# Substitutions in a minibinder against an alcohol dehydrogenase-like domain

The starting design is a 94-residue, three-helix minibinder that lays its second helix across the target, an alcohol dehydrogenase-like N-terminal domain-containing protein from sordariomyceta. Every structure and effect on binding described here comes from computation rather than experiment.

Starting design: GLDELLEFLEKLAEDYDEKMQKLSEQEGPFTDEQLAQIVQIGGLLMDMQAIIKEMRKRAREEGLSDEKREKLFDELERQNAERMRKFMRVVFNQ

Target: MSTQRNHDGLVLVGARVPYEVRKFPTVSPTGDEIRVNVKWTASTPLDLHQADGGLLVEYPMRTGSTGAGIVVEVGPDVKHFKIGDRVFGFAHQKPEWKTHQEYATAPEWVFGKVR

Folding the sequences together gives this model.
């Protein structure tokens, strides 16, 4: 029996209210996905507009469109990364890809190795 | 309005260009502090992409879309694609 692991992530729940910290499943990578321990992320001007309820919002939503970190798990079809790699990714399409959370899991093509 | 979004986009582009120029001067591996800068710079790219798409969407919804505006949006997208290519070259050693 596997035990579901969880991690913290930020959720924007409405216009002009504080972010909430919620627990999310730490998604195991399948196929060509990697799991990244997010060490650096950004709060951008558009992130501020989303918090104000102006642009590109669909509450409740996870946030963070860019991030950098360390690969901690790789799926069976991963070809370009290994555990320990320093990576950067543009992560905006799915909630589990977002970068204002402890772990992001996304296909390897989302990321690149940082020199 | 569209004018406000364009002004916002122009400010983001100035911030991106300044930060990207400084980052492009780096030789060798990036430091942890520079990784923080890289994620901020990448965020500006994503912001600009989102804003251009929103401008086009609003122009169409408000009945303001015409050939001149569509050409403007295409050029803004082209400029941002070029910014993305430079980011990829600088950050990923391409």
């Amino acid at each position: 029996m596997s035990t579901q692991r969880n991690h913290d992530g930020l959720v924007l729940v409405g216009a002009r209210v504080p972010y909430e910290v919620r627990k999310f499943p730490t998604v195991s990578p399948t196929g060509d996905e990697i799991r990244v321990n997010v060490k650096w992320t950004a709060s951008t001007p558009l992130d501020l507009h989303q918090a104000d309820g102006g642009l590109l919002v669909e509450y409740p939503m996870r946030t963070g469109s860019t991030g950098a970190g360390i690969v901690v798990e790789v799926g069976p079809d991963v070809k370009h990364f290994k555990i320990g790699d320093r990576v950067f990714g543009f992560a905006h399409q799915k909630p589990e890809w977002k970068t204002h959370q402890e772990y992001a899991t996304a296909p390897e093509w989302v990321f690149g190795k940082v020199r | 309005g569209l004018d406000e979004l364009l002004e916002f986009l122009e400010k983001l582009a100035e911030d991106y260009d300044e930060k990207m120029q400084k980052l492009s001067e780096q030789e060798g591996p990036f430091t942890d502090e520079q990784l923080a800068q890289i994620v901020q710079i990448g965020g500006l790219l994503m912001d600009m992409q989102a804003i251009i798409k929103e401008m086009r969407k609003r122009a169409r919804e408000e009945g303001l879309s015409d050939e001149k505006r569509e050409k403007l949006f295409d050029e803004l997208e082209r400029q941002n694609a070029e910014r993305m290519r430079k980011f990829m070259r600088v950050v990923f050693n391409q």

On binder helix 2, Leu35, Ile38 and Val39 cover target strands around Trp40 and Phe88, while Asp47 hydrogen-bonds to target Thr44. Helix 1 meets target Pro45 and His49, and helix 3 meets target Phe88 and Phe90. The binder's first loop and its tail gather around target Arg115, where the sequence shown ends.

## 1. Met84Val

Binder Met84, on helix 3, rests against target Phe90. Valine leaves the predicted stability of the complex about unchanged. Val84 has no lasting contact with the target, which suggests that the methionine contact is dispensable. The starting design remains the working design.

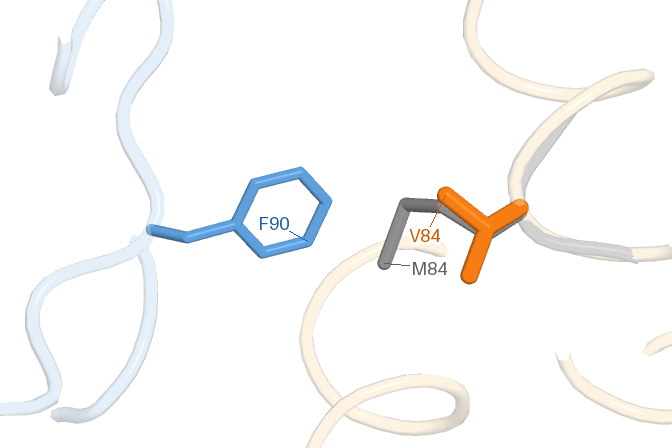
Met84Val beside target Phe90, with the old side chain gray, the new one orange and the target residue blue. Each close-up shows one of several predicted models, with close polar atoms joined by dashes; the description keeps to bonds found in a majority of the models.

## 2. Gly42Pro

Binder Gly42, within helix 2, grazes target Thr66, Phe88 and Phe90. The Gly42Pro variant is predicted to bind worse and is dropped. No reliable bound structure emerges, but proline plausibly disturbs the helix and adds bulk where there is little room.

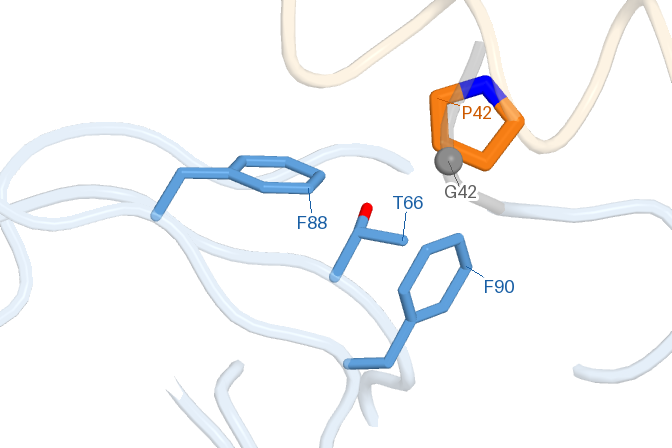
Gly42Pro with target Thr66, Phe88 and Phe90.

## 3. Asp47Glu

Binder Asp47, on helix 2, touches target Thr44 and Leu46, hydrogen-bonding to the threonine and to the leucine backbone. In this binder, Asp47Glu makes little difference to predicted binding and is not kept. Glu47 retains the Leu46 bond but trades Thr44 for target Pro45, and helix 1 loses some contact. Either acid appears able to serve the start of this target helix.

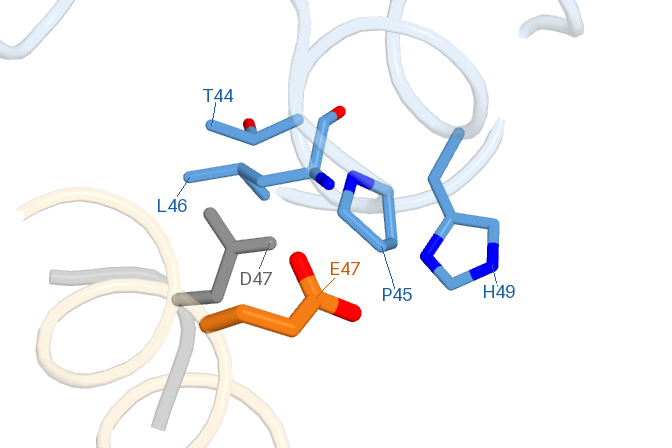
Asp47Glu with target Thr44, Pro45, Leu46 and His49.

## 4. Asn93Asp

Binder Asn93, in the tail, lies against target Arg115. The Asn93Asp candidate is predicted to bind more tightly than the working design and replaces it. Asp93 settles against target Lys113 with a hydrogen bond between their backbones, and binder Gln40 gains target Ala42. A negative charge probably suits the neighboring Lys113 and Arg115, although no salt bridge is seen.

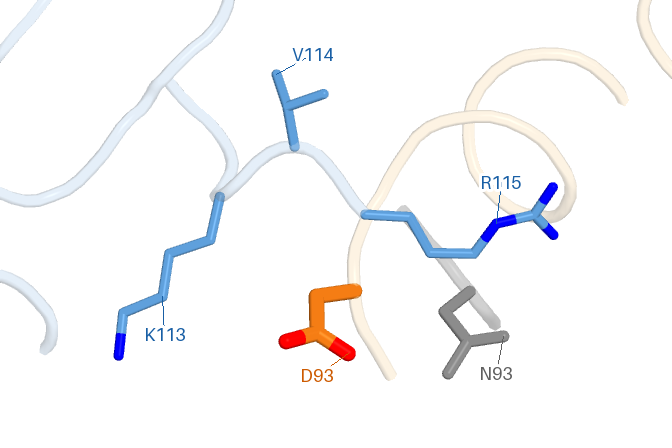
Asn93Asp with target Lys113, Val114 and Arg115.

## 5. Glu27Asn

Binder Glu27, in the first loop, only brushes target Arg115. Glu27Asn seems to diminish predicted affinity sharply and is discarded. Asn27 holds no steady contact and the binder shifts: its Met20 and Gln21 reach the target strands, while its Leu5 and Phe8 lose target Leu55, Pro45 and His49. The acid may help orient the binder through longer-range attraction to Arg115.

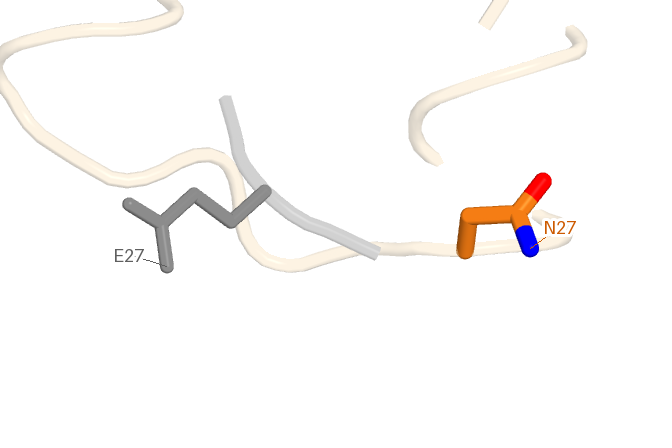
Glu27Asn with the old binder laid onto the new pose and no target residue near enough to draw.

## 6. Leu35Phe

Binder Leu35, on helix 2, nestles among target Trp40, Arg86 and Val114. With phenylalanine, the modelled complex is about as stable as before, so leucine stays. Phe35 meets the same partners, suggesting that this patch accepts a larger hydrophobic group without rewarding it.

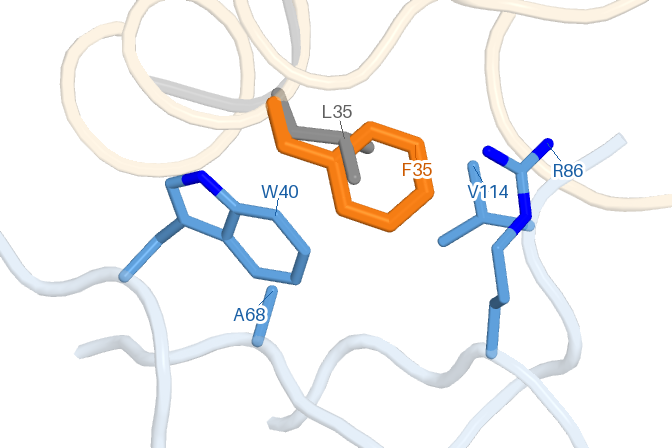
Leu35Phe with target Trp40, Ala68, Arg86 and Val114.

## 7. Val39Ile

Binder Val39, on helix 2, is surrounded by target Trp40 to Ala42, Thr66 to Ala68, and Phe88, and its backbone hydrogen-bonds to Thr66. The Val39Ile variant is dropped, with weaker predicted binding. Ile39 keeps these contacts, but binder Gln40 loses target Ala42 and Ser43, and binder Gln26 loses its bond to target Arg115. The extra carbon may prop the helix away from a snug site.

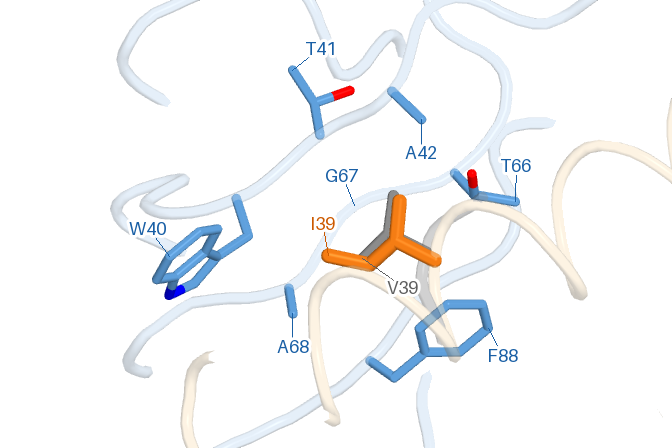
Val39Ile among target residues including Trp40, Thr66 and Phe88.

## 8. Gly42Tyr

This candidate puts an aromatic ring at binder Gly42, which lightly touches target Thr66, Phe88 and Phe90. Gly42Tyr greatly reduces predicted binding and is rejected. The binder cannot be placed with confidence. As with proline, lack of space is the likely cause, despite the aromatic partners nearby.

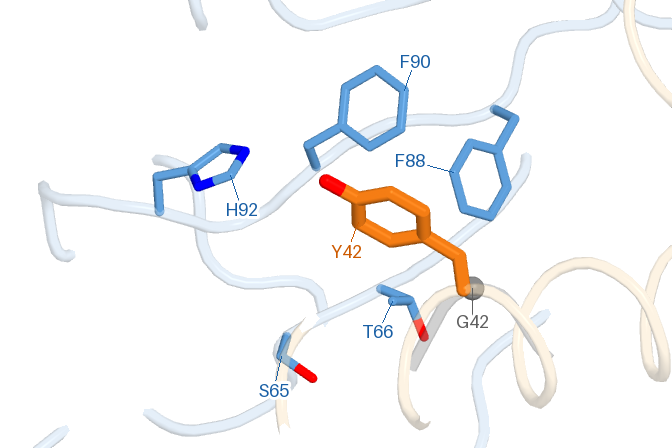
Gly42Tyr with target Ser65, Thr66, Phe88, Phe90 and His92.

## 9. Phe87Glu

Binder Phe87, on helix 3, leans on target Phe88 and Phe90. The Phe87Glu complex is computed to be about as tight as that of the working design, which stands. Glu87 touches only Phe88, and binder Leu45 also loses Phe90. New contacts from binder Glu54 to target Leu55 and binder Val91 to target Val114 may compensate, and the ring appears not to be essential.

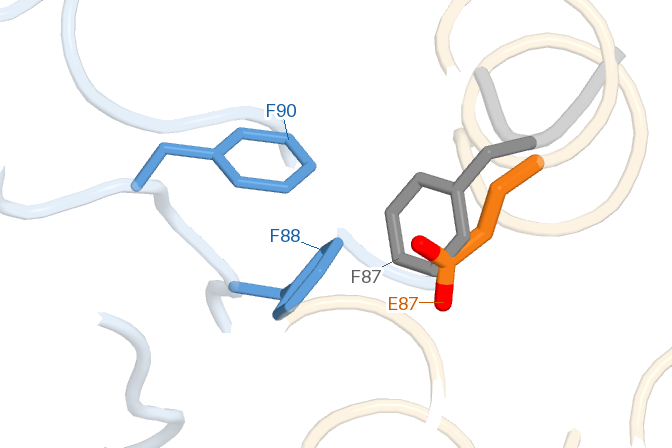
Phe87Glu with target Phe88 and Phe90.

## 10. Val39Ser

A small polar residue replaces binder Val39 in its niche between target Trp40, Thr66 and Phe88. Val39Ser seems to leave predicted affinity intact and is not adopted. Ser39 keeps only target Thr41 and the backbone bond to Thr66, while binder Gly43 gains its own backbone bond to Thr66. Taken with isoleucine, this suggests that close approach of the helix matters more than filling the niche.

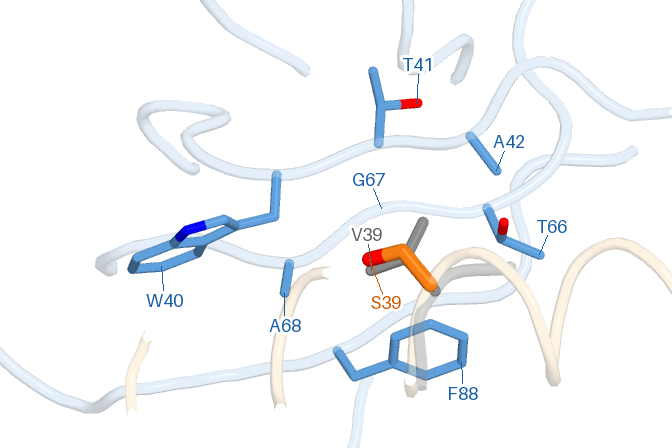
Val39Ser among target residues including Trp40, Thr41, Thr66 and Phe88.

## 11. Met46Ile

Binder Met46, on helix 2, contacts target Ser65, Phe90 and His92. Met46Ile is predicted to stabilize the complex and joins Asn93Asp in the working design. Ile46 has the same partners, so the contacts alone do not explain the gain. A branched, less flexible side chain may give up less freedom on binding.

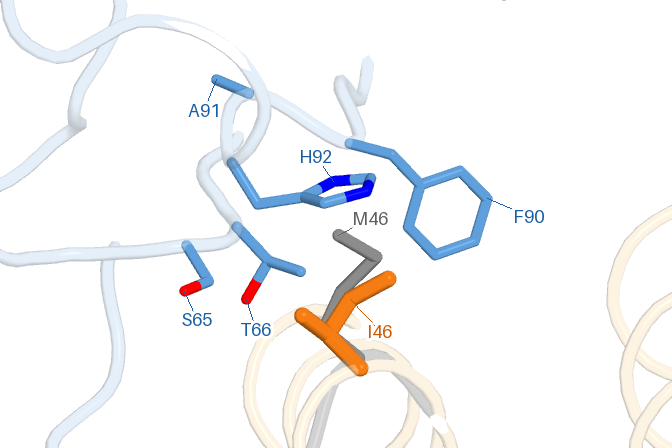
Met46Ile among target residues including Ser65, Phe90 and His92.

## 12. Phe87Trp

Tryptophan enlarges the ring that binder Phe87 presents to target Phe88 and Phe90. The variant is expected to bind far worse and is dropped. Trp87 still reaches both rings, but binder Leu45, Ile46 and Asp93 lose their packing against target Phe90, His92 and Lys113, respectively. Since glutamate is tolerated here, excess bulk that unseats other residues is the likely problem.

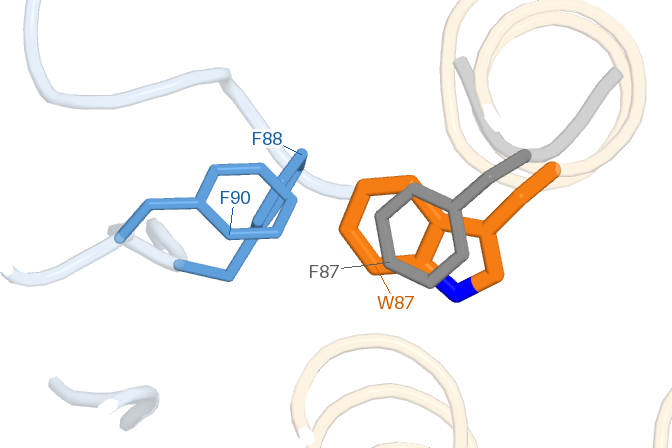
Phe87Trp with target Phe88 and Phe90.

## 13. Phe30Leu

Binder Phe30, in the first loop, covers target Val114 and Arg115, and its backbone hydrogen-bonds to target Arg86 and Arg115. In this binder, Phe30Leu does not appreciably alter computed binding, and phenylalanine stays. Leu30 gives up Val114 but preserves the backbone bonds, which may be this position's main contribution.

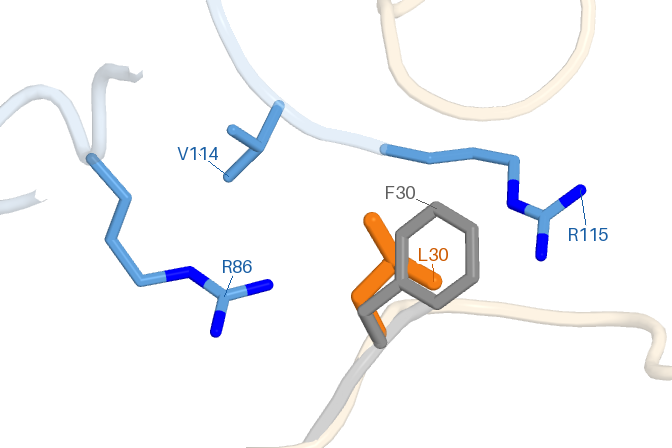
Phe30Leu with target Arg86, Val114 and Arg115.

## 14. Pro29Val

Binder Pro29, in the same loop, makes glancing contact with target Arg86 and Arg115. The Pro29Val complex is predicted to be less tight than that of the working design, so proline remains. Val29 lies against Arg115 and binder Gly28 gains a backbone bond to it, but binder Phe8 and Asp47 lose packing against target Leu55 and Thr44. Proline's rigidity may hold the loop in a shape that suits the wider interface.

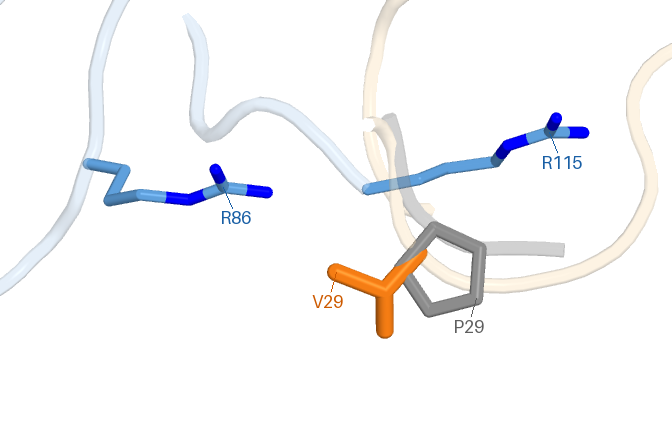
Pro29Val with target Arg86 and Arg115.

## 15. Asp93Ile

Binder Asp93 sits against target Lys113, their backbones joined by a hydrogen bond. Asp93Ile seems to diminish modelled affinity severely and is discarded. Ile93 keeps that bond and even extends its contact to target Val114 and Arg115. With both asparagine and isoleucine faring worse than aspartate, negative charge is probably what counts here.

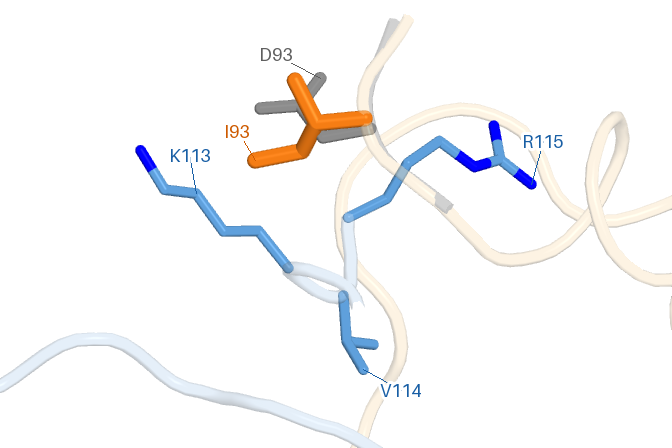
Asp93Ile with target Lys113, Val114 and Arg115.

## 16. Gly42Glu

A flexible acid replaces binder Gly42, where helix 2 skims target Thr66, Phe88 and Phe90. Gly42Glu is predicted to destabilize the complex strongly and is rejected. There is no dependable pose to inspect. Crowding would account for all three replacements, and burying a charge beside aromatic rings could add to the cost.

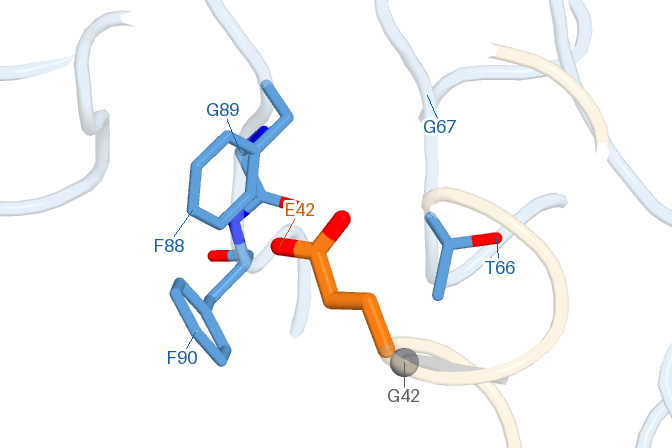
Gly42Glu among target residues including Thr66, Phe88 and Phe90.

## 17. Gln26Ile

Binder Gln26, in the first loop, has only marginal contact with target Arg115 in the working design. The Gln26Ile variant is predicted to bind far better and is kept. Ile26 hydrogen-bonds to Arg115 through its backbone, while binder Val39 gains contact with target Thr66 and binder Gly43 gains a backbone bond to it. The new side chain shows no packing against the target, so it may act indirectly by steadying the loop and seating helix 2.

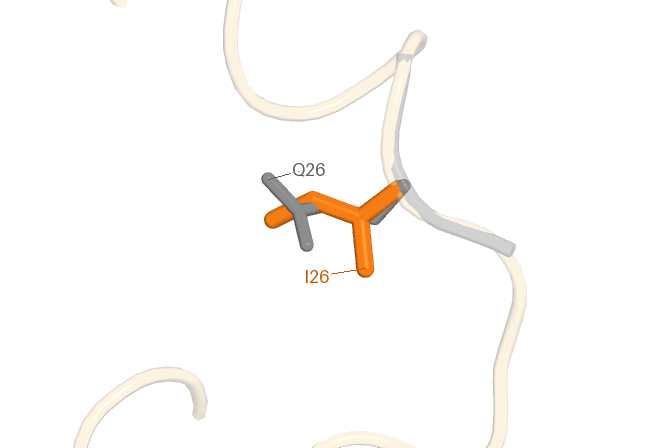
Gln26Ile, with no target residue near enough to draw.

## 18. Phe92Ser

Binder Phe92, in the tail, rests on target Phe88 and Gly112. In this binder, Phe92Ser greatly reduces expected binding and is dropped. Ser92 still touches Phe88 and bonds to the backbone of target Lys113. Despite some new contacts elsewhere, binder Ile38 and Val39 lose Phe88, and binder Gly43 loses its bond to target Thr66. The ring probably holds together a hydrophobic cluster that serine cannot support.

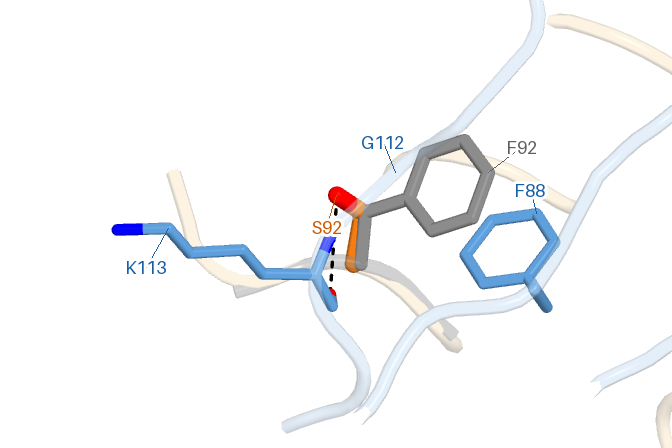
Phe92Ser with target Phe88, Gly112 and Lys113.

## 19. Phe30Tyr

Tyrosine adds a hydroxyl to binder Phe30, which contacts target Arg86, Val114 and Arg115. The candidate is predicted to bind about as tightly as the working design and is not adopted. Like leucine, Tyr30 loses Val114 but keeps its backbone bonds, again suggesting that side-chain identity is secondary. Binder Ile26 loses its bond to Arg115 and binder Asp32 its salt bridge to Arg86, with no clear net cost, perhaps because binder Arg89 gains a backbone bond to Arg115.

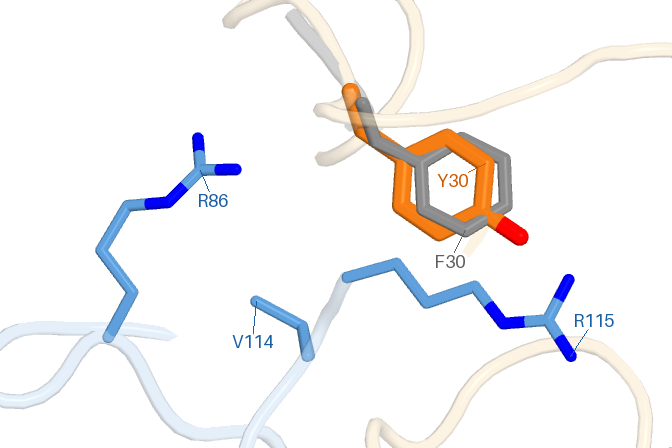
Phe30Tyr with target Arg86, Val114 and Arg115.

## The resulting design

The best design carries Gln26Ile, Met46Ile and Asn93Asp. It is predicted to bind far better than the starting design, and its interface is modelled with confidence.

Final design: GLDELLEFLEKLAEDYDEKMQKLSEIEGPFTDEQLAQIVQIGGLLIDMQAIIKEMRKRAREEGLSDEKREKLFDELERQNAERMRKFMRVVFDQ

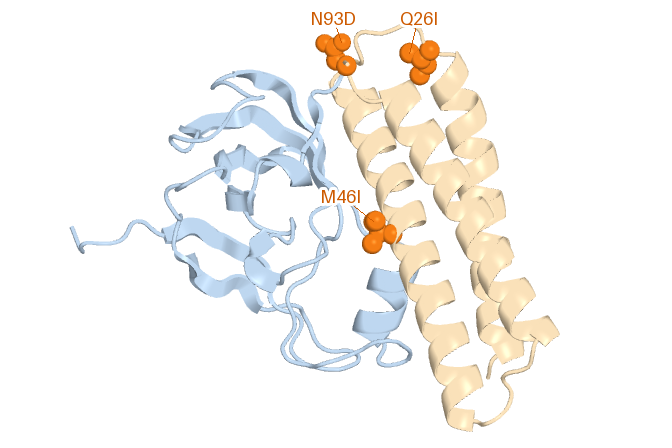
The final complex, with the target pale blue, the binder pale orange and the side chains that differ from the start as orange spheres.

## What this target wants from a binder

The predictions favor a second helix that lies close against the target strands. That means glycine at binder position 42, nothing larger than valine at 39, and isoleucine over methionine at 46. Leucine or phenylalanine serves at 35, and either acid at 47. Around target Phe88, they favor keeping the ring of binder Phe92, whereas binder positions 84 and 87 tolerate the smaller residues tried.

Near target Lys113 and Arg115, the predictions favor acids at binder positions 27 and 93, along with a loop containing Ile26 and Pro29. Binder position 30 supplies backbone hydrogen bonds with phenylalanine, leucine or tyrosine alike.

The changes to avoid in the binder are added bulk at 39, 42 or 87, loss of charge at 27 or 93, valine at 29 and a small polar residue at 92. Extra contact at the substituted position is a poor guide by itself, since predicted binding appears to depend more on matching charge and keeping the whole binder seated.